# Substitutions in an antibody Fv against RaiA

The starting design is an antibody Fv whose heavy chain (HC) and light chain (LC) sit against the strands and loops of archaeal RaiA, a ribosome-associated translation inhibitor. All structures and outcomes here are computed, and none has been checked by experiment.

Target sequence: MEEESRKLGGNIELSGFRDIDSSSMIVLKKIIGNHARRISELAKKMENLHIILKPIHQREKSEKYEVHAKVLDGGKVYASEAVDRNLFVAIDDVLKRVQREME

Starting design: VH: QITLKESGPTLVKPTQTLTLTCTVSGFSLTSYFVHWIRQPPGKALEWLGVITRNGRKYYNAAFMSRLTITKDNSKNQVVLTMNNMDPVDTATYYCARLSLPPMALDYWGQGTLVTVSS VL: DIQMTQSPSSLSASVGDRVTITCKASQDIATLLAWYQQKPGKAPKLLIYDAKYLQTGVPDRFSGSGYGTDFTFTISSLQPEDIATYFCQQSVEISLTFGQGTKLEIK

The two are predicted to dock like this:
């Protein structure tokens, strides 16, 4: 089954966030928005920022979130990954890492 | 159902201009990039170029002087124009959709063989 | 320009064999690599993206791994329908480059 993406406006897409509750999504959008401004300042011809939450097993007791970020800028992809038990930490980390790749 | 289909002439004489049309269905050209790739008989795939969802174009430097890619979003068509064809340009020409999250070509047309000979 | 080099160029194997194909990039591409299958007379089909993730509908006997410059594609148990040419593609630059392909035959 193809995973649907969600646009946050501009060039930002999310995939794999279907099951994340609405209060968590409010916080995530703030974190992503702050990083997106910095990414836009680093980019020359930004085409897309895509944040992907990889599928996880709902029943595992030591569950971790695996998150990927990709920025398409001027025909080149910058990519990063992060894993953390805390989704907000994983998102913040993955976006910091992709910025370092773009520097 | 996502499809791409290449159409145009299958025989072209040297020095003539090739025009191929990729007609897409099941997705919007305002949401996806479309690439053109060719494959000479028995040889590797060769990337020609791409038109982005916003209309920006990137071309293989080896073909840049004689290659043009355009699109019409409302007609679901992407057009490849290649000037000054030569027998070495004989190949199967494909159009393919780029999936941005994986940056991979997830749907391809069936391809059309273009033969360049006198 | 990122060059992709595959080995071997051709390969014969028996049904049930484990098959391994490698792809090397001329520079670090992290995990940004795709694998394709092309059967004779047909368009390529995406099998694996981002080095290790299976495209929807692809059997799990296909797998991929690698990071940086060295990548591996594996068929765990070769089936008759797997006769094809396999090739990799770098996903770092929109100016795509492909490996030259590995032709797989059943002996």
């Amino acid at each position: 089954m193809e995973e649907e993406s969600r646009k946050l406006g501009g060039n930002i897409e999310l995939s794999g966030f279907r099951d994340i509750d609405s209060s968590s999504m409010i916080v995530l959008k703030k974190i992503i928005g702050n990083h997106a401004r910095r990414i836009s300042e680093l980019a020359k011809k930004m085409e897309n920022l895509h944040i992907i939450l990889k599928p996880i097993h709902q029943r595992e007791k030591s569950e971790k979130y695996e998150v990927h970020a990709k920025v398409l800028d001027g025909g080149k992809v910058y990519a990063s990954e992060a894993v953390d038990r805390n989704l907000f930490v994983a998102i913040d980390d993955v976006l910091k890492r992709v910025q370092r790749e773009m520097e | 159902q996502i499809t791409l289909k290449e159409s145009g002439p299958t025989l072209v004489k040297p020095t003539q201009t090739l025009t191929l049309t990729c007609t897409v269905s099941g997705f919007s050209l305002t949401s996806y990039f479309v690439h053109w790739i060719r494959q000479p008989p028995g040889k590797a795939l060769e990337w020609l170029g791409v038109i982005t969802r916003n209309g920006r174009k990137y071309y293989n430097a080896a073909f840049m002087s004689r290659l043009t890619i355009t699109k019409d979003n409302s007609k679901n068509q992407v057009v490849l124009t290649m000037n000054n064809m030569d027998p070495v340009d004989t190949a199967t020409y494909y159009c393919a959709r780029l999936s941005l999250p994986p940056m991979a070509l997830d749907y391809w047309g069936q391809g059309t063989l273009v033969t360049v000979s006198s | 320009d990122i060059q992709m080099t595959q080995s071997p160029s051709s390969l014969s194997a028996s049904v049930g064999d484990r098959v391994t194909i490698t792809c090397k990039a001329s520079q670090d591409i992290a995990t940004l690599l795709a694998w394709y299958q092309q059967k004779p007379g047909k368009a390529p089909k995406l099998l694996i993206y981002d080095a290790k993730y299976l495209q929807t509908g692809v059997p799990d006997r296909f797998s991929g791994s690698g990071y940086g410059t060295d990548f591996t594609f594996t068929i765990s148990s070769l089936q008759p329908e797997d006769i094809a040419t396999y090739f990799c593609q770098q996903s770092v630059e929109i100016s795509l480059t492909f490996g030259q392909g590995t032709k797989l035959e059943i002996k």

Numbering is sequential along each chain. HC F33, HC M103 and LC L32 cover a hydrophobic patch formed by target L72, V77 and A79. Nearby, LC V92 and I94 make backbone hydrogen bonds with target V77 and G75. Salt bridges join HC R56 to target E47 and LC D50 to target K70. Each trial modifies the incumbent, the best design so far, and is compared with it.

## Trial 1: LC Y53 to Q

Substituting Y to Q at LC position 53 is predicted to impair binding severely. The tyrosine ring lies against target K54 and H68, whereas the variant cannot be placed reliably. Glutamine probably lacks the broad surface this site needs.

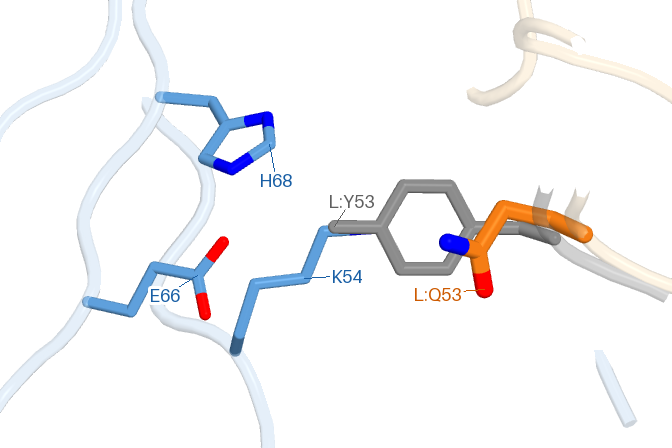
LC Y53 (gray) to Q (orange), with target K54, E66 and H68 in blue. The close-ups each come from a single predicted structure, whose polar contacts are dashed; the text follows the consensus of the predictions, so the two can differ.

## Trial 2: LC T56 to Y

With T to Y at LC position 56, the prediction is essentially unchanged. Threonine has no consistent partner here, and tyrosine only grazes target E2. LC L32 and Y53 lose their packing against target A79 and H68, respectively. Threonine stays.

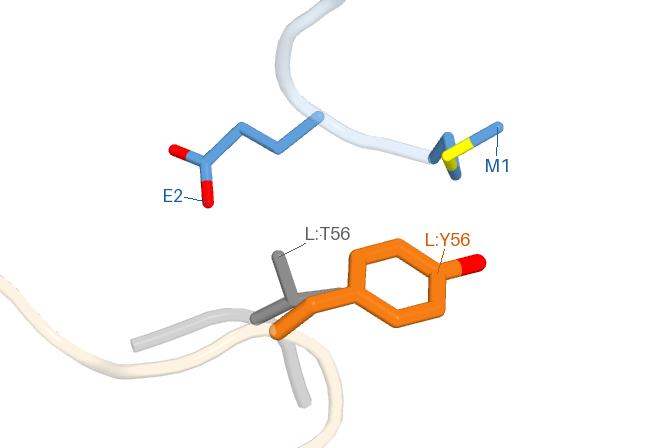
LC T56 to Y, with target M1 and E2.

## Trial 3: LC Y53 to H

The variant with Y to H at LC position 53 comes out far behind in the prediction. Packing against target K54 and H68 again gives way to an uncertain placement. Histidine is also aromatic, so tyrosine's size or hydroxyl may be what matters.

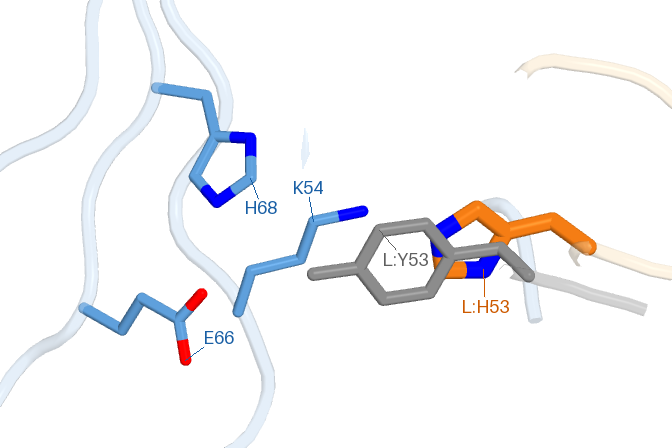
LC Y53 to H, with target K54, E66 and H68.

## Trial 4: HC R53 to Q

Changing R to Q at HC position 53 is predicted to destabilize the complex. Arginine hydrogen-bonds to target N48 and the backbone of E47. The shorter, neutral glutamine may suit this partly acidic region less well, though the variant yields no dependable structure.

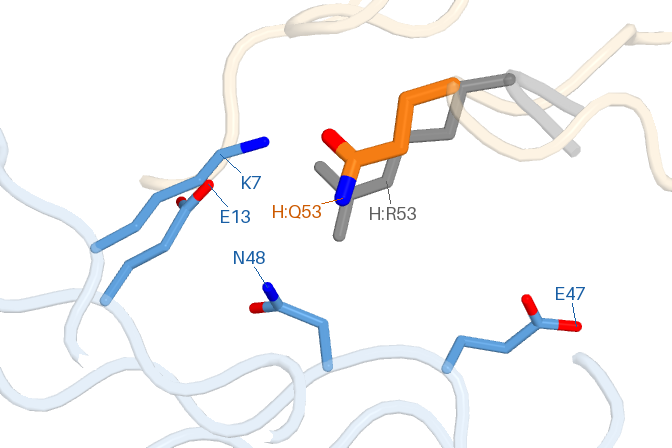
HC R53 to Q, with target K7, E13, E47 and N48.

## Trial 5: LC T56 to I

The substitution T to I at LC position 56 scores about level with the incumbent and is not kept. Isoleucine adds packing against target M1 and E2, while LC Y53 loses contact with target H68. The effects may cancel.

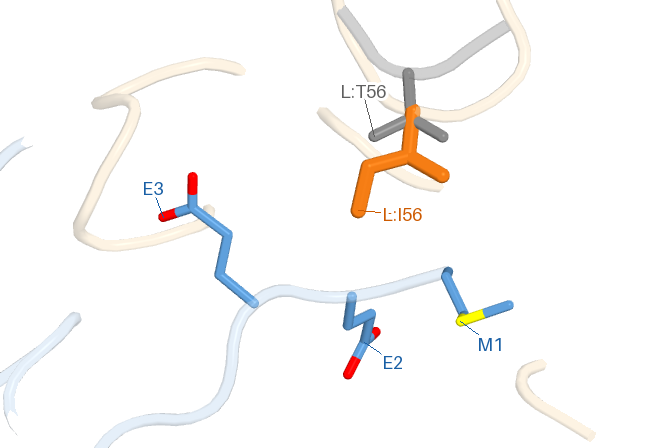
LC T56 to I, with target M1, E2 and E3.

## Trial 6: LC A30 to K

With A to K at LC position 30, the design is predicted to bind more tightly and becomes the incumbent. Alanine makes no lasting contact, but the long, positive lysine lies against helical target E101 and forms a salt bridge, the likely source of the gain. HC P101 also picks up target I52.

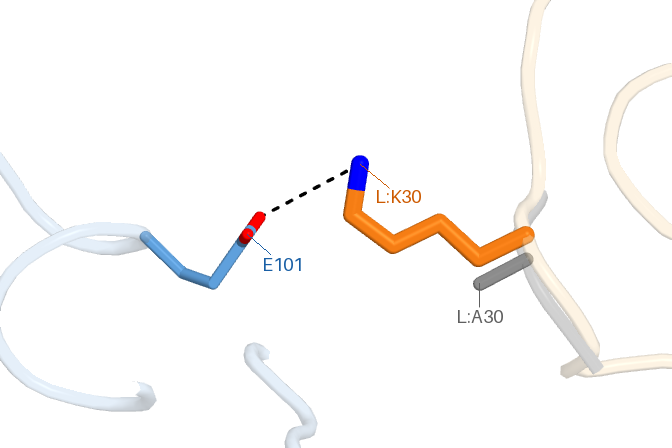
LC A30 to K, with target E101.

## Trial 7: HC M103 to R

The variant with M to R at HC position 103 is far inferior by the score. Methionine rests on target V77, and with arginine no reliable arrangement emerges. Burying a charge against this hydrophobic patch is probably costly.

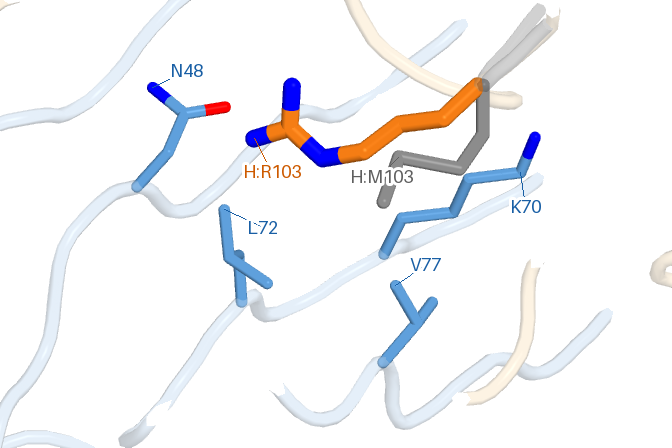
HC M103 to R, overlaid on the incumbent's pose, with target N48, K70, L72 and V77.

## Trial 8: HC P101 to T

Changing P to T at HC position 101 makes little predicted difference, so proline stays. Proline touches target H50 and I52. Threonine gives up I52 but hydrogen-bonds to H50 and, through its backbone, to target K70, while HC R56 gains packing against target E47. The exchange appears even.

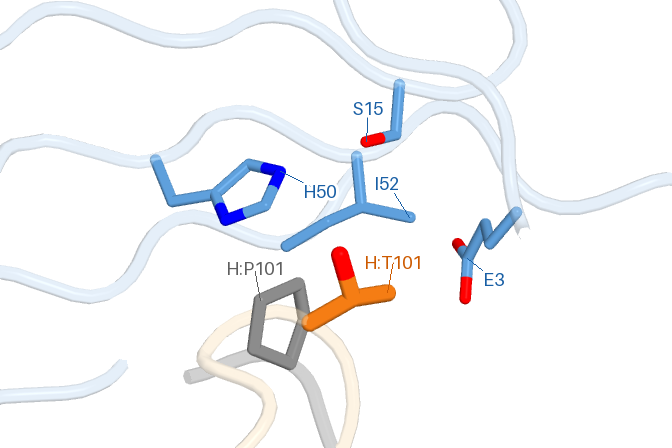
HC P101 to T, with target E3, S15, H50 and I52.

## Trial 9: LC T31 to Y

Substituting T to Y at LC position 31 is predicted to improve binding and is carried forward. Threonine only brushes target E81, whereas tyrosine spreads across target H68, K70, A79 and E81. This coverage seems to outweigh losing the HC P101 contact with target I52 and a hydrogen bond from LC Y53 to target E66.

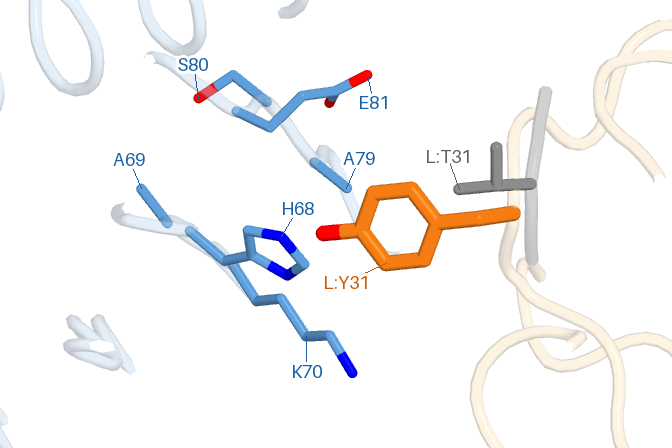
LC T31 to Y, with target H68, K70, A79, S80 and E81.

## Trial 10: HC P102 to A

The design with P to A at HC position 102 comes out ahead in the prediction and becomes the incumbent. Both residues scarcely reach target K70, so local contacts do not explain the result. Elsewhere, LC Y31 gains a hydrogen bond to the target S80 backbone, LC L32 meets target K70, and LC D50 forms a salt bridge with target K54. Removing proline's constraint may let the interface settle.

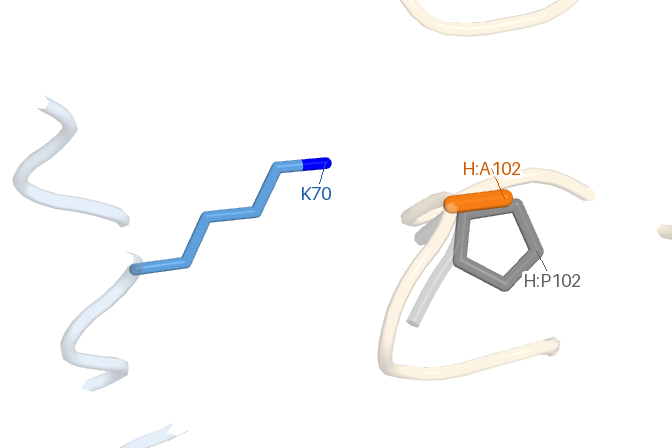
HC P102 to A, with target K70.

## Trial 11: LC V92 to L

The substitution V to L at LC position 92 is neutral by the score, and valine stays. Packing against target K76 disappears, and HC R53 nears the like-charged target K7. The backbone hydrogen bond with target V77 survives, which may explain the tolerance.

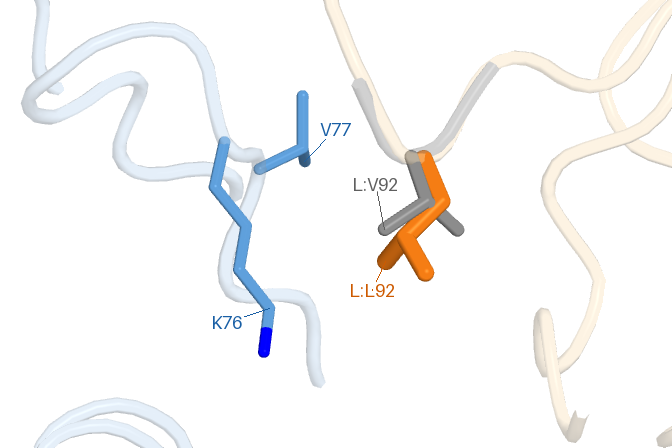
LC V92 to L, with target K76 and V77.

## Trial 12: LC S91 to K

With S to K at LC position 91, the design is predicted to bind more weakly. Serine lightly touches target V77. Lysine brings a positive charge near target K70, and HC M103 loses its contact with target V77. Repulsion and crowding are both plausible causes.

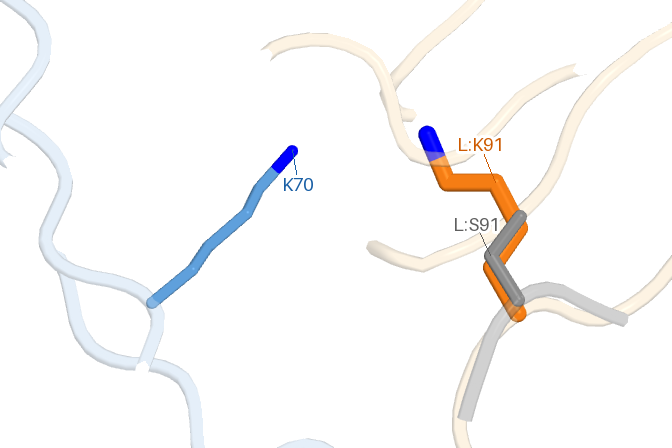
LC S91 to K, with target K70.

## Trial 13: LC T56 to A

Changing T to A at LC position 56 hardly moves the prediction, and the incumbent stands. Threonine now hydrogen-bonds to the target M1 backbone, while alanine has no stable contact. That bond apparently contributes little.

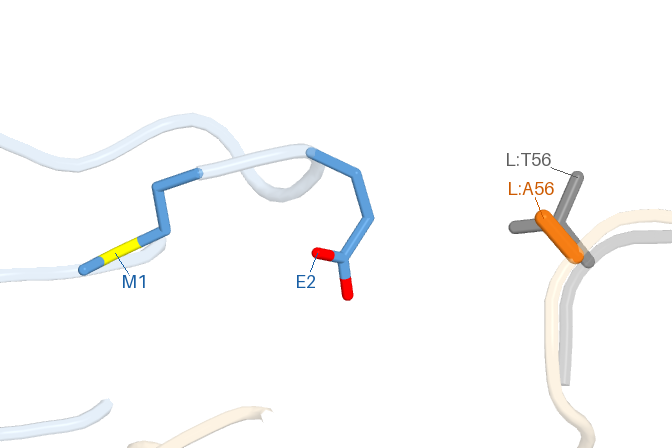
LC T56 to A, with target M1 and E2.

## Trial 14: HC P101 to D

The variant with P to D at HC position 101 roughly ties by the score and is set aside. Aspartate preserves the packing against target H50 and the backbone bond to target K70. It also touches target I52, and HC Y58 hydrogen-bonds to target E47, without evident benefit.

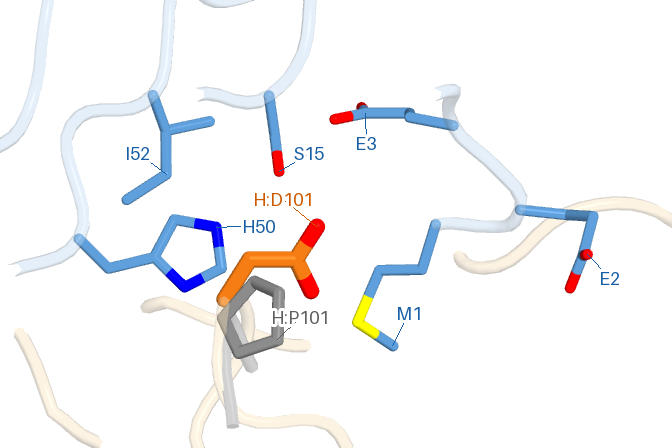
HC P101 to D, with target residues including S15, H50 and I52.

## Trial 15: LC L32 to I

Substituting L to I at LC position 32 leaves predicted binding much the same, so leucine remains. Isoleucine keeps target K70 and A79 but cedes target V77 to LC V92. Among other shifts, LC Y53 gains target I56 and LC K30 loses packing against target E101. Gains and losses seem to balance.

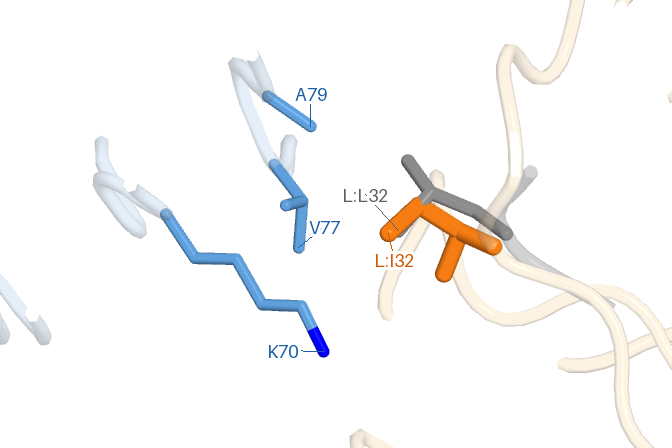
LC L32 to I, with target K70, V77 and A79.

## Trial 16: HC A102 to T

With A to T at HC position 102, the score holds about steady, and alanine is retained. Either residue only skims target K70, although LC Y53 loses target H68 and HC R53 approaches target K7. The tie fits the idea that leaving proline matters more than acquiring alanine.

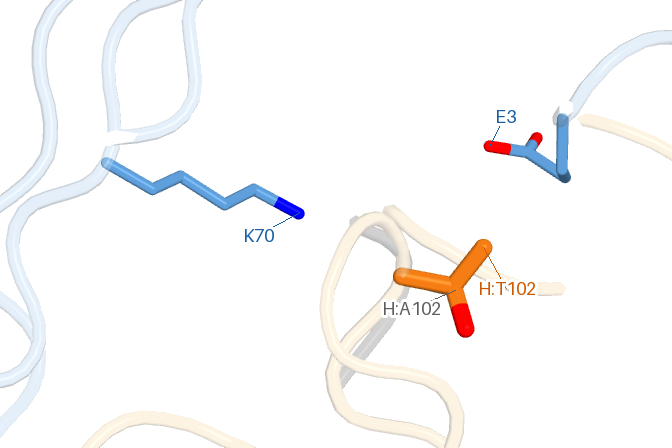
HC A102 to T, with target E3 and K70.

## Trial 17: HC Y58 to H

The substitution Y to H at HC position 58 comes out about even in the prediction and is not adopted. Tyrosine covers target G74 and G75 and hydrogen-bonds to the G75 backbone. Histidine makes only glancing contact, suggesting that a close fit here is dispensable.

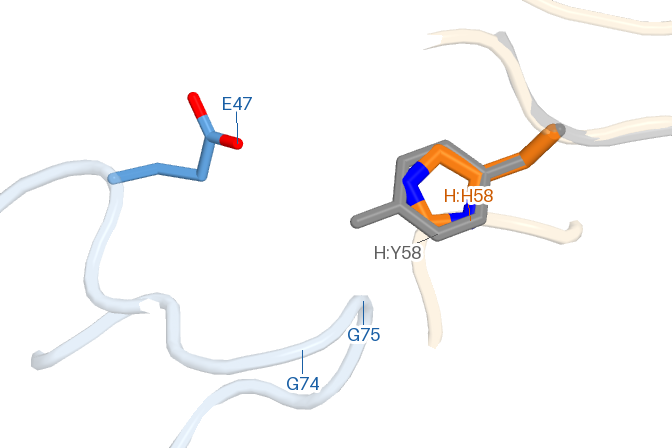
HC Y58 to H, with target E47, G74 and G75.

## LC A30 to K, LC T31 to Y and HC P102 to A together

The best design overall carries these three substitutions and is far superior to the start by the score, with a confidently predicted interface.

Final design: VH: QITLKESGPTLVKPTQTLTLTCTVSGFSLTSYFVHWIRQPPGKALEWLGVITRNGRKYYNAAFMSRLTITKDNSKNQVVLTMNNMDPVDTATYYCARLSLPAMALDYWGQGTLVTVSS VL: DIQMTQSPSSLSASVGDRVTITCKASQDIKYLLAWYQQKPGKAPKLLIYDAKYLQTGVPDRFSGSGYGTDFTFTISSLQPEDIATYFCQQSVEISLTFGQGTKLEIK

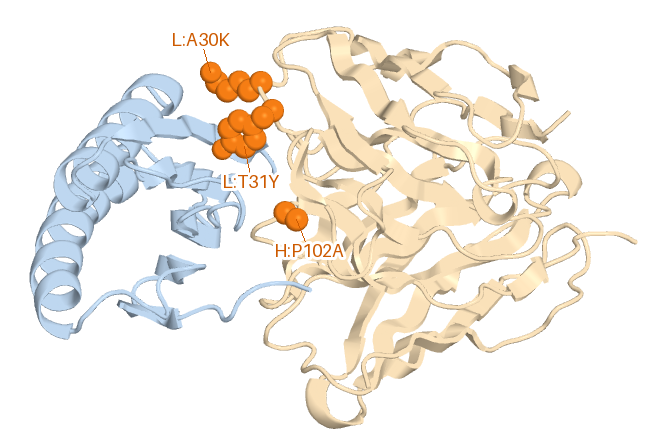
The final complex, with the target pale blue, the binder pale orange and the substituted side chains as orange spheres.

The predictions favor a binder that covers target L72, V77 and A79 with hydrophobic side chains, notably HC M103, and lays tyrosines at LC 31 and 53 across the strands around target H68. They also favor complementary charges around this center: lysine at LC 30 for target E101, and arginine at HC 53, which pairs with target E13 in the final model. The salt bridges from LC D50 and HC R56 persist, though no trial tests them.

HC 102 does better in the predictions with alanine or threonine than with proline, while LC 32, 56 and 92 and HC 58 and 101 tolerate the substitutions tried. The changes to avoid, by these predictions, are smaller polar residues at LC 53, glutamine at HC 53, and long positive side chains at HC 103 or LC 91, beside target V77 and K70.